# Designing a minibinder against hypoxanthine phosphoribosyltransferase

The target is a bacterial hypoxanthine phosphoribosyltransferase.

Target sequence: MHDDIKTVLLTKEEIDARVQEMGKQIAADYAGKELVVIVLLKGAAWFATDLTRAIDMPLRVDFMVASSYGNGTSTSGSVKVKLDVSEDIKGKDVLVIDDIIDSGVTFASITDMLRHYKPATLKTAALCDKAERRVNGLEADYVGFKIPDEFVVGYGLDYAGDYRNLPFIGILKPAVYARK

Starting binder sequence: GRKELQARYAAIYRKKLLADAKVKNDADVLAKILEYSQEVQRKSGMPVDDVLEIFAEAFKEFKEANR

Predicted starting complex, target first:
């Protein structure tokens, strides 16, 4: 696995430090509120585990599994929800956690859908932001790292189901994904 | 086959989660789900993605049982 890595973009230590900073800020912003965290499986599980433990306040955790339909073109993108939230989030302060935001299509669709449940507030956190890939102008409310337009894996980020368990975020060697 | 193996692991680890006195909040449960998923992957070779979905469903059942 490490042999497939061109360079380590974000070390475990850098990620840990940033996650602690984010957790403190979120805890301060939500102090005294009824926080529900929604984790966008699967890749966000690593980040959300560390982040929710860094948010030093009571909170509830729920999950969604959603995928965009495979559109190789710049279509209106639709989201297929495989596992929806089960918490009653009406009137609650909701934070959606994702691993990476690139085009923003899935991000926009999920947040629009969650607003139909009428939370009191709805904000988002992403570990990585590829703003150059964005197509809709949306921004996460909490961003761990702004990263270059590179093929990144590790800390939940995958290529074909592999590399999620790497404790760091690395740039995948072109030879691994260009031949496949 | 693989679905039967998945169901066996889900049942085992759901019981472990319910019995774990150190699990006190939803963040602890999330951490245990990730830990158990990685353990099952190491032991069985089952893709971690499949295991995570099973444990996410089991987590929702755990929350309902502890309301």
């Amino acid at each position: 696995m490490h042999d497939d890595i061109k360079t380590v973009l974000l070390t475990k230590e850098e990620i840990d430090a940033r996650v602690q900073e984010m957790g403190k800020q979120i805890a301060a912003d939500y102090a005294g509120k009824e926080l529900v965290v929604i984790v966008l499986l699967k890749g966000a599980a690593w980040f959300a585990t560390d982040l929710t433990r860094a948010i030093d306040m009571p909170l509830r955790v729920d999950f969604m599994v959603a995928s965009s339909y495979g559109n190789g073109t710049s279509t209106s993108g639709s989201v297929k929800v495989k596992l929806d939230v089960s918490e009653d989030i009406k009137g609650k302060d909701v934070l959606v956690i994702d691993d990476i935001i690139d085009s923003g299509v899935t991000f926009a669709s999920i947040t629009d859908m969650l607003r139909h449940y009428k939370p009191a507030t709805l904000k988002t956190a992403a570990l990585c932001d590829k703003a150059e890939r964005r197509v809709n102008g949306l921004e996460a409310d909490y961003v761990g790292f702004k990263i270059p337009d590179e093929f990144v894996v590790g800390y939940g980020l995958d290529y074909a189901g592999d590399y999620r368990n790497l404790p760091f975020i690395g740039i995948l060697k072109p030879a691994v994904y260009a031949r496949k | 086959g693989r679905k039967e193996l998945q169901a066996r692991y889900a049942a085992i680890y759901r019981k472990k989660l319910l019995a774990d006195a150190k699990v006190k909040n939803d963040a602890d449960v999330l951490a245990k789900i990730l830990e158990y998923s990685q353990e099952v992957q190491r032991k069985s070779g089952m893709p971690v993605d499949d295991v995570l979905e099973i444990f996410a469903e089991a987590f929702k059942e755990f929350k309902e049982a502890n309301r």

All structures and shifts in binding described here are predictions, not measurements.

## Design 1: Q38M and D49W

Is predicted binding diminished when the binder carries Q38M and D49W? Yes, it is diminished, so the starting design stays.

Binder Q38 only grazes target W46, while binder D49 rests against target K42 and forms a salt bridge with target R164. The variant cannot be placed reliably on the target. Trading a charge pair for a bulky ring is a plausible cause, though the two changes are not separated.

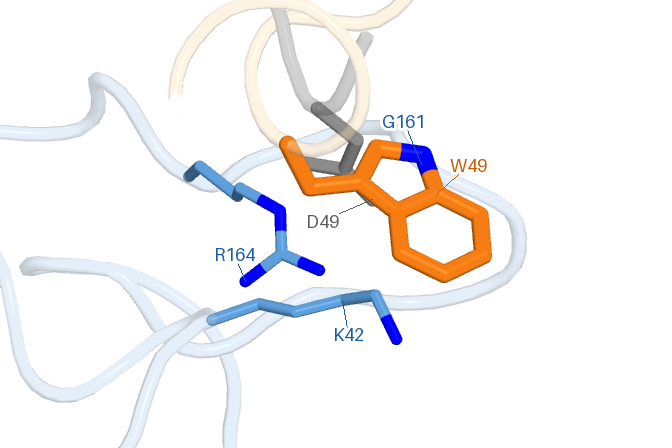
D49W near target K42 and R164, with the old side chain gray, the new one orange and target residues blue. Throughout, dashed lines are the polar contacts of just the one model drawn; the description keeps to bonds found in a majority of the models.

## Design 2: D26F and D49R

Which direction does modelled binding move with D26F and D49R? Sharply downward, and neither change is kept.

Binder D26 forms a salt bridge with target R60 and a hydrogen bond to the backbone of target V61. A phenylalanine side chain can make neither, and binder R49 would bring positive charge toward target K42 and R164. Either could hurt, but there is no dependable model of this complex.

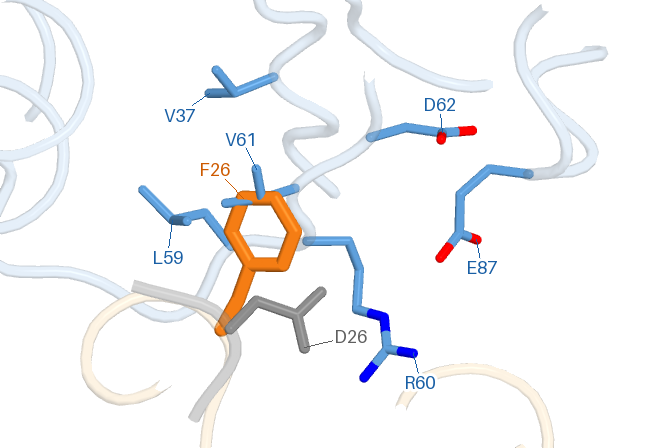
D26F laid onto the earlier design's pose, near target R60, V61 and E87.

## Design 3: D26F

How is the computed favourability of binding affected by D26F alone? It falls steeply, and the change is dropped.

The binder's position is again uncertain, even with its D49 intact. This suggests that the small acid's polar contacts with target R60 and V61 outweigh any repulsion from nearby target E87.

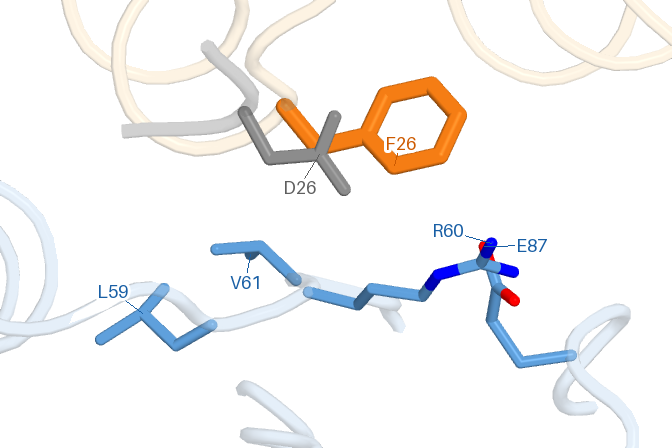
D26F beside target L59, R60, V61 and E87.

## Design 4: L52N

Is binding expected to diminish with L52N? Yes, greatly, so leucine stays.

Binder L52 lies against target A45 and W46. No trustworthy placement emerges for the variant, but asparagine probably suits this nonpolar patch poorly, since burying an amide without hydrogen-bond partners is costly.

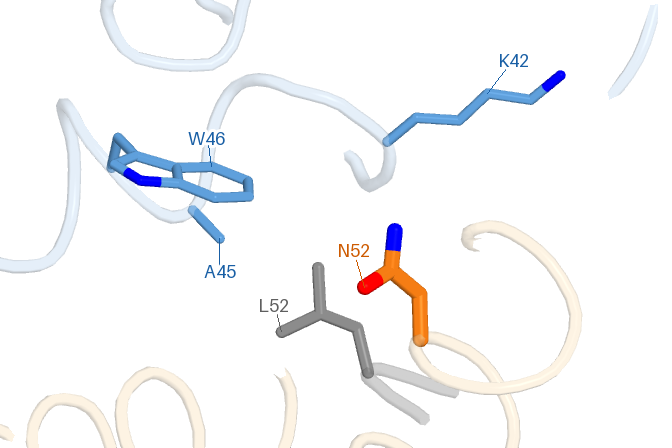
L52N beside target K42, A45 and W46.

## Design 5: Q41L and L52V

Which way does predicted binding move with Q41L and L52V? Downward, leaving the start as the best design so far.

Binder Q41 has only a glancing contact with target N165. Valine keeps binder position 52 hydrophobic but may be too short to cover target A45 and W46. With paired changes and an uncertain complex, that explanation is tentative.

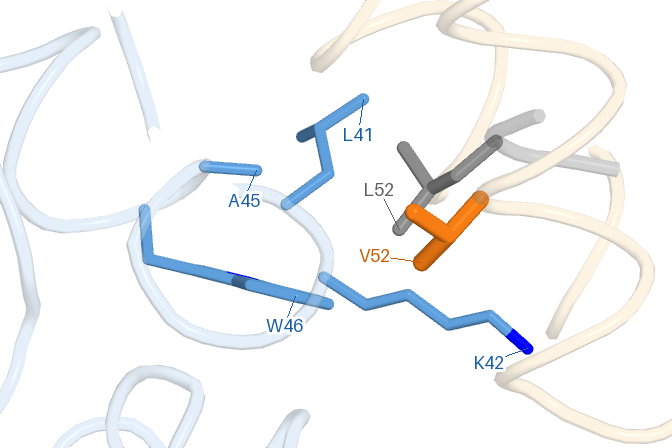
L52V near target L41, K42, A45 and W46.

## Design 6: L30Q and F59I

How do L30Q and F59I affect the modelled favourability of binding? It drops a long way, and both are discarded.

Binder L30 nestles against target A48, T49 and F63, and binder F59 against target V61 and F63. The variant has no reliable placement. Adding a polar amide and removing a ring may together disrupt this largely hydrophobic cluster.

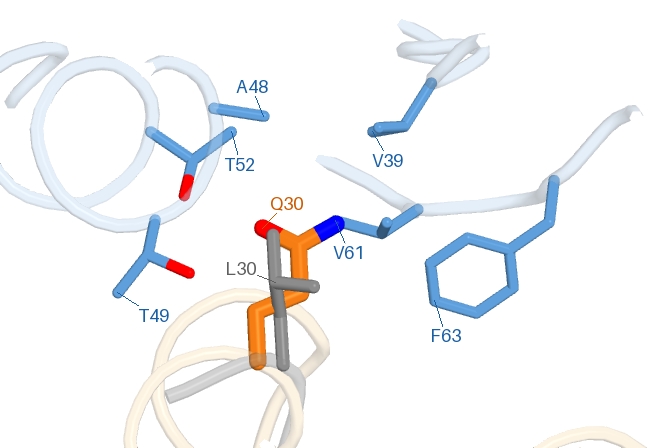
L30Q laid onto the earlier design's pose, near target A48, T49 and F63.

## Design 7: E57R and F59H

Is predicted binding diminished with E57R and F59H? No, it is greatly enhanced, and both changes carry forward.

On the binder's third helix, E57 only brushes target L83, whereas R57 lies against it and hydrogen-bonds to the backbone of target K82. Binder H59 keeps the contact with target F63 and hydrogen-bonds to the backbone of target V61. Elsewhere, binder R67 gains a bond to the backbone of target S86, while binder K60 loses its salt bridge to target D62. The new backbone bonds may contribute, but neither change can take sole credit.

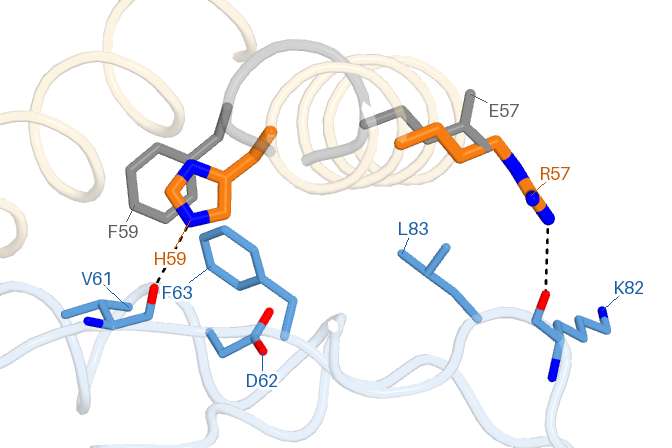
F59H and E57R with target V61, F63, K82 and L83.

## Design 8: L34Q and R57L

Which direction does computed binding take with L34Q and R57L? Steeply downward, so design 7 stands.

Binder L34 covers target A45 and W46, a nonpolar surface that glutamine probably suits less well. Leucine at binder position 57 cannot reproduce arginine's hydrogen bond to target K82. The complex is too uncertain to show which matters.

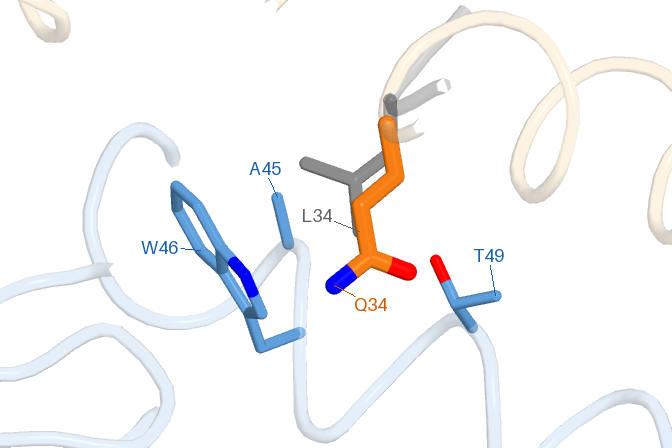
L34Q beside target A45, W46 and T49.

## Design 9: Q41E and V51A

How is the predicted favourability of binding affected by Q41E and V51A? It goes up, making this the best design so far.

Binder E41 turns a marginal contact with target N165 into a hydrogen bond, plausibly because a carboxylate is a strong acceptor. Binder position 51 has no lasting target contact before or after, though it could act indirectly. Binder K60 regains its salt bridge to target D62, while binder H59 loses its hold on target V61 and F63.

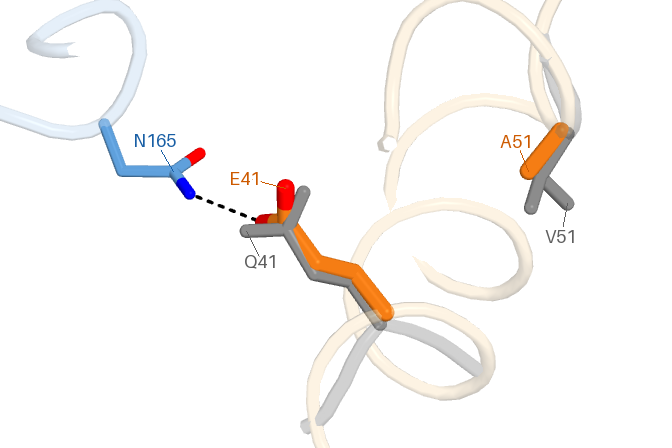
Q41E and V51A, shown with target N165.

## Design 10: K24L

Is modelled binding diminished with K24L? No, it is enhanced, and the change is kept.

This binder loop position makes no steady target contact with either side chain, so the effect is presumably indirect. Binder A31 and L34 gain contacts with target R53 and T49 respectively, and binder K63 hydrogen-bonds to the backbone of target V61. Binder E53 loses a salt bridge to target K82.

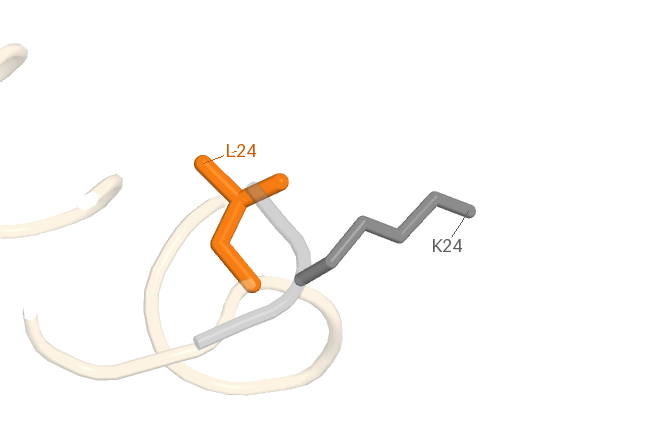
K24L, with no target residue close enough to be drawn.

## Design 11: N25G and H59F

Which way does predicted binding move with N25G and H59F? It stays about flat, and design 10 remains the best so far.

Binder loop position 25 has no stable target contact either way. At binder position 59, both rings merely skim target V61 and F63, suggesting that histidine is not essential here.

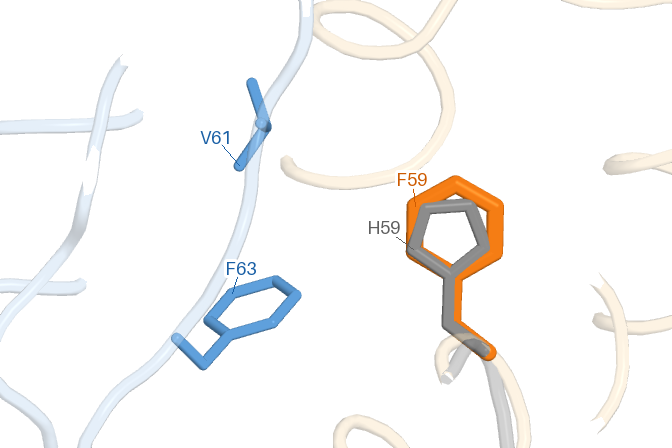
H59F near target V61 and F63.

## Design 12: E41I and D49Q

What happens to the computed favourability of binding with E41I and D49Q? It goes far down, and neither is kept.

Binder I41 loses the hydrogen bond to target N165. Binder Q49 hydrogen-bonds to target K42 but gives up the salt bridge to target R164. Binder E53 also loses its salt bridge to target K42, and binder L52 its packing against target W46. Removing both acids seems to unsettle this region, though their shares are unknown.

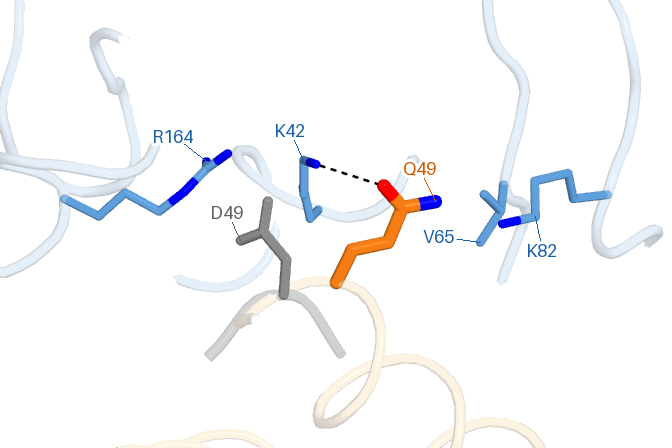
D49Q with target K42, K82 and R164.

## Design 13: A31K

Is binding expected to diminish with A31K? No, it is essentially unchanged, and alanine is retained.

Binder A31 touches target R53. Lysine also reaches target T49 but brings its positive charge near that arginine, so extra packing and repulsion may cancel.

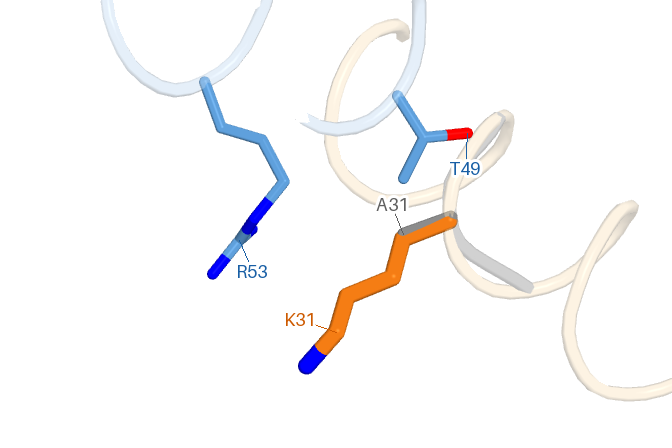
A31K beside target T49 and R53.

## Design 14: A27G and R57L

Which direction does modelled binding move with A27G and R57L? Hardly anywhere, so design 10 stays.

Binder G27 loosens alanine's contact with target T52. Binder L57 loses the bond to target K82 and only grazes target L83, while binder E53 regains a salt bridge to target K82, perhaps compensating. That R57L is tolerated here points toward L34Q as the main problem in design 8, although the backgrounds differ.

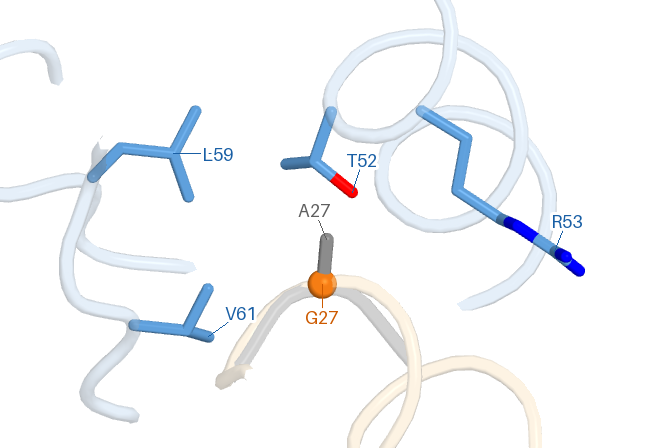
A27G near target T52, R53, L59 and V61.

## Design 15: A27H and L34F

How do A27H and L34F affect the predicted favourability of binding? It falls sharply, and both are dropped.

Binder position 27 shifts its contact from target T52 to target L59. Binder F34 keeps target W46 but loses target A45 and T49. Binder Q38 and E41 also lose their hydrogen bonds to target N165, suggesting that one or both larger side chains displace the binder's second helix.

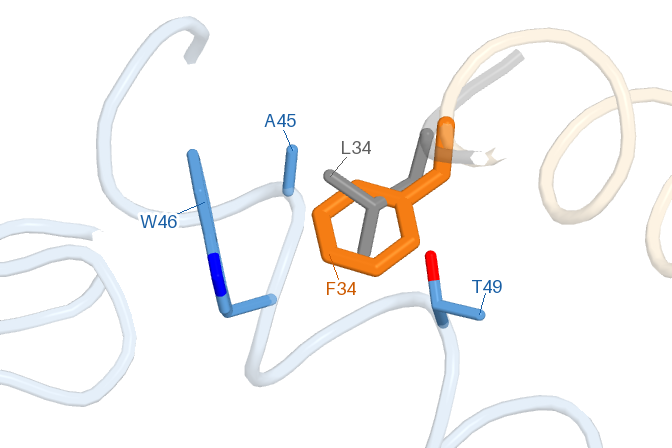
L34F beside target A45, W46 and T49.

## What the target wants from a binder

Design 10 is the best overall. It carries K24L, Q41E, V51A, E57R and F59H, has a confidently modelled interface, and is predicted to bind far better than the start.

Final sequence: GRKELQARYAAIYRKKLLADAKVLNDADVLAKILEYSQEVERKSGMPVDDALEIFARAHKEFKEANR

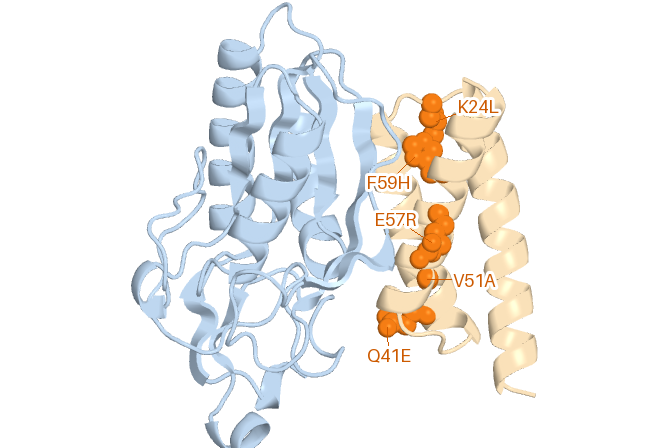
The final complex, with the target pale blue, the binder pale orange and side chains that differ from the start as orange spheres.

The predictions favor a hydrophobic centre, with leucines at binder positions 30, 34 and 52 covering target A45, W46, A48, T49 and F63. Around it they favor binder acids: D26 by target R60 and V61, E41 by target N165, and D49 by target K42 and R164. Binder R57, K60 and K63 add hydrogen bonds to the target backbone, although positions 57 and 59 appear to tolerate some substitution. Away from the interface, leucine is favored over lysine at binder position 24.

The predictions argue most directly against D26F and L52N, each tested alone. Paired changes also suggest avoiding other polar, shorter or bulkier replacements for the central leucines, and the loss of the acids at binder positions 41 and 49.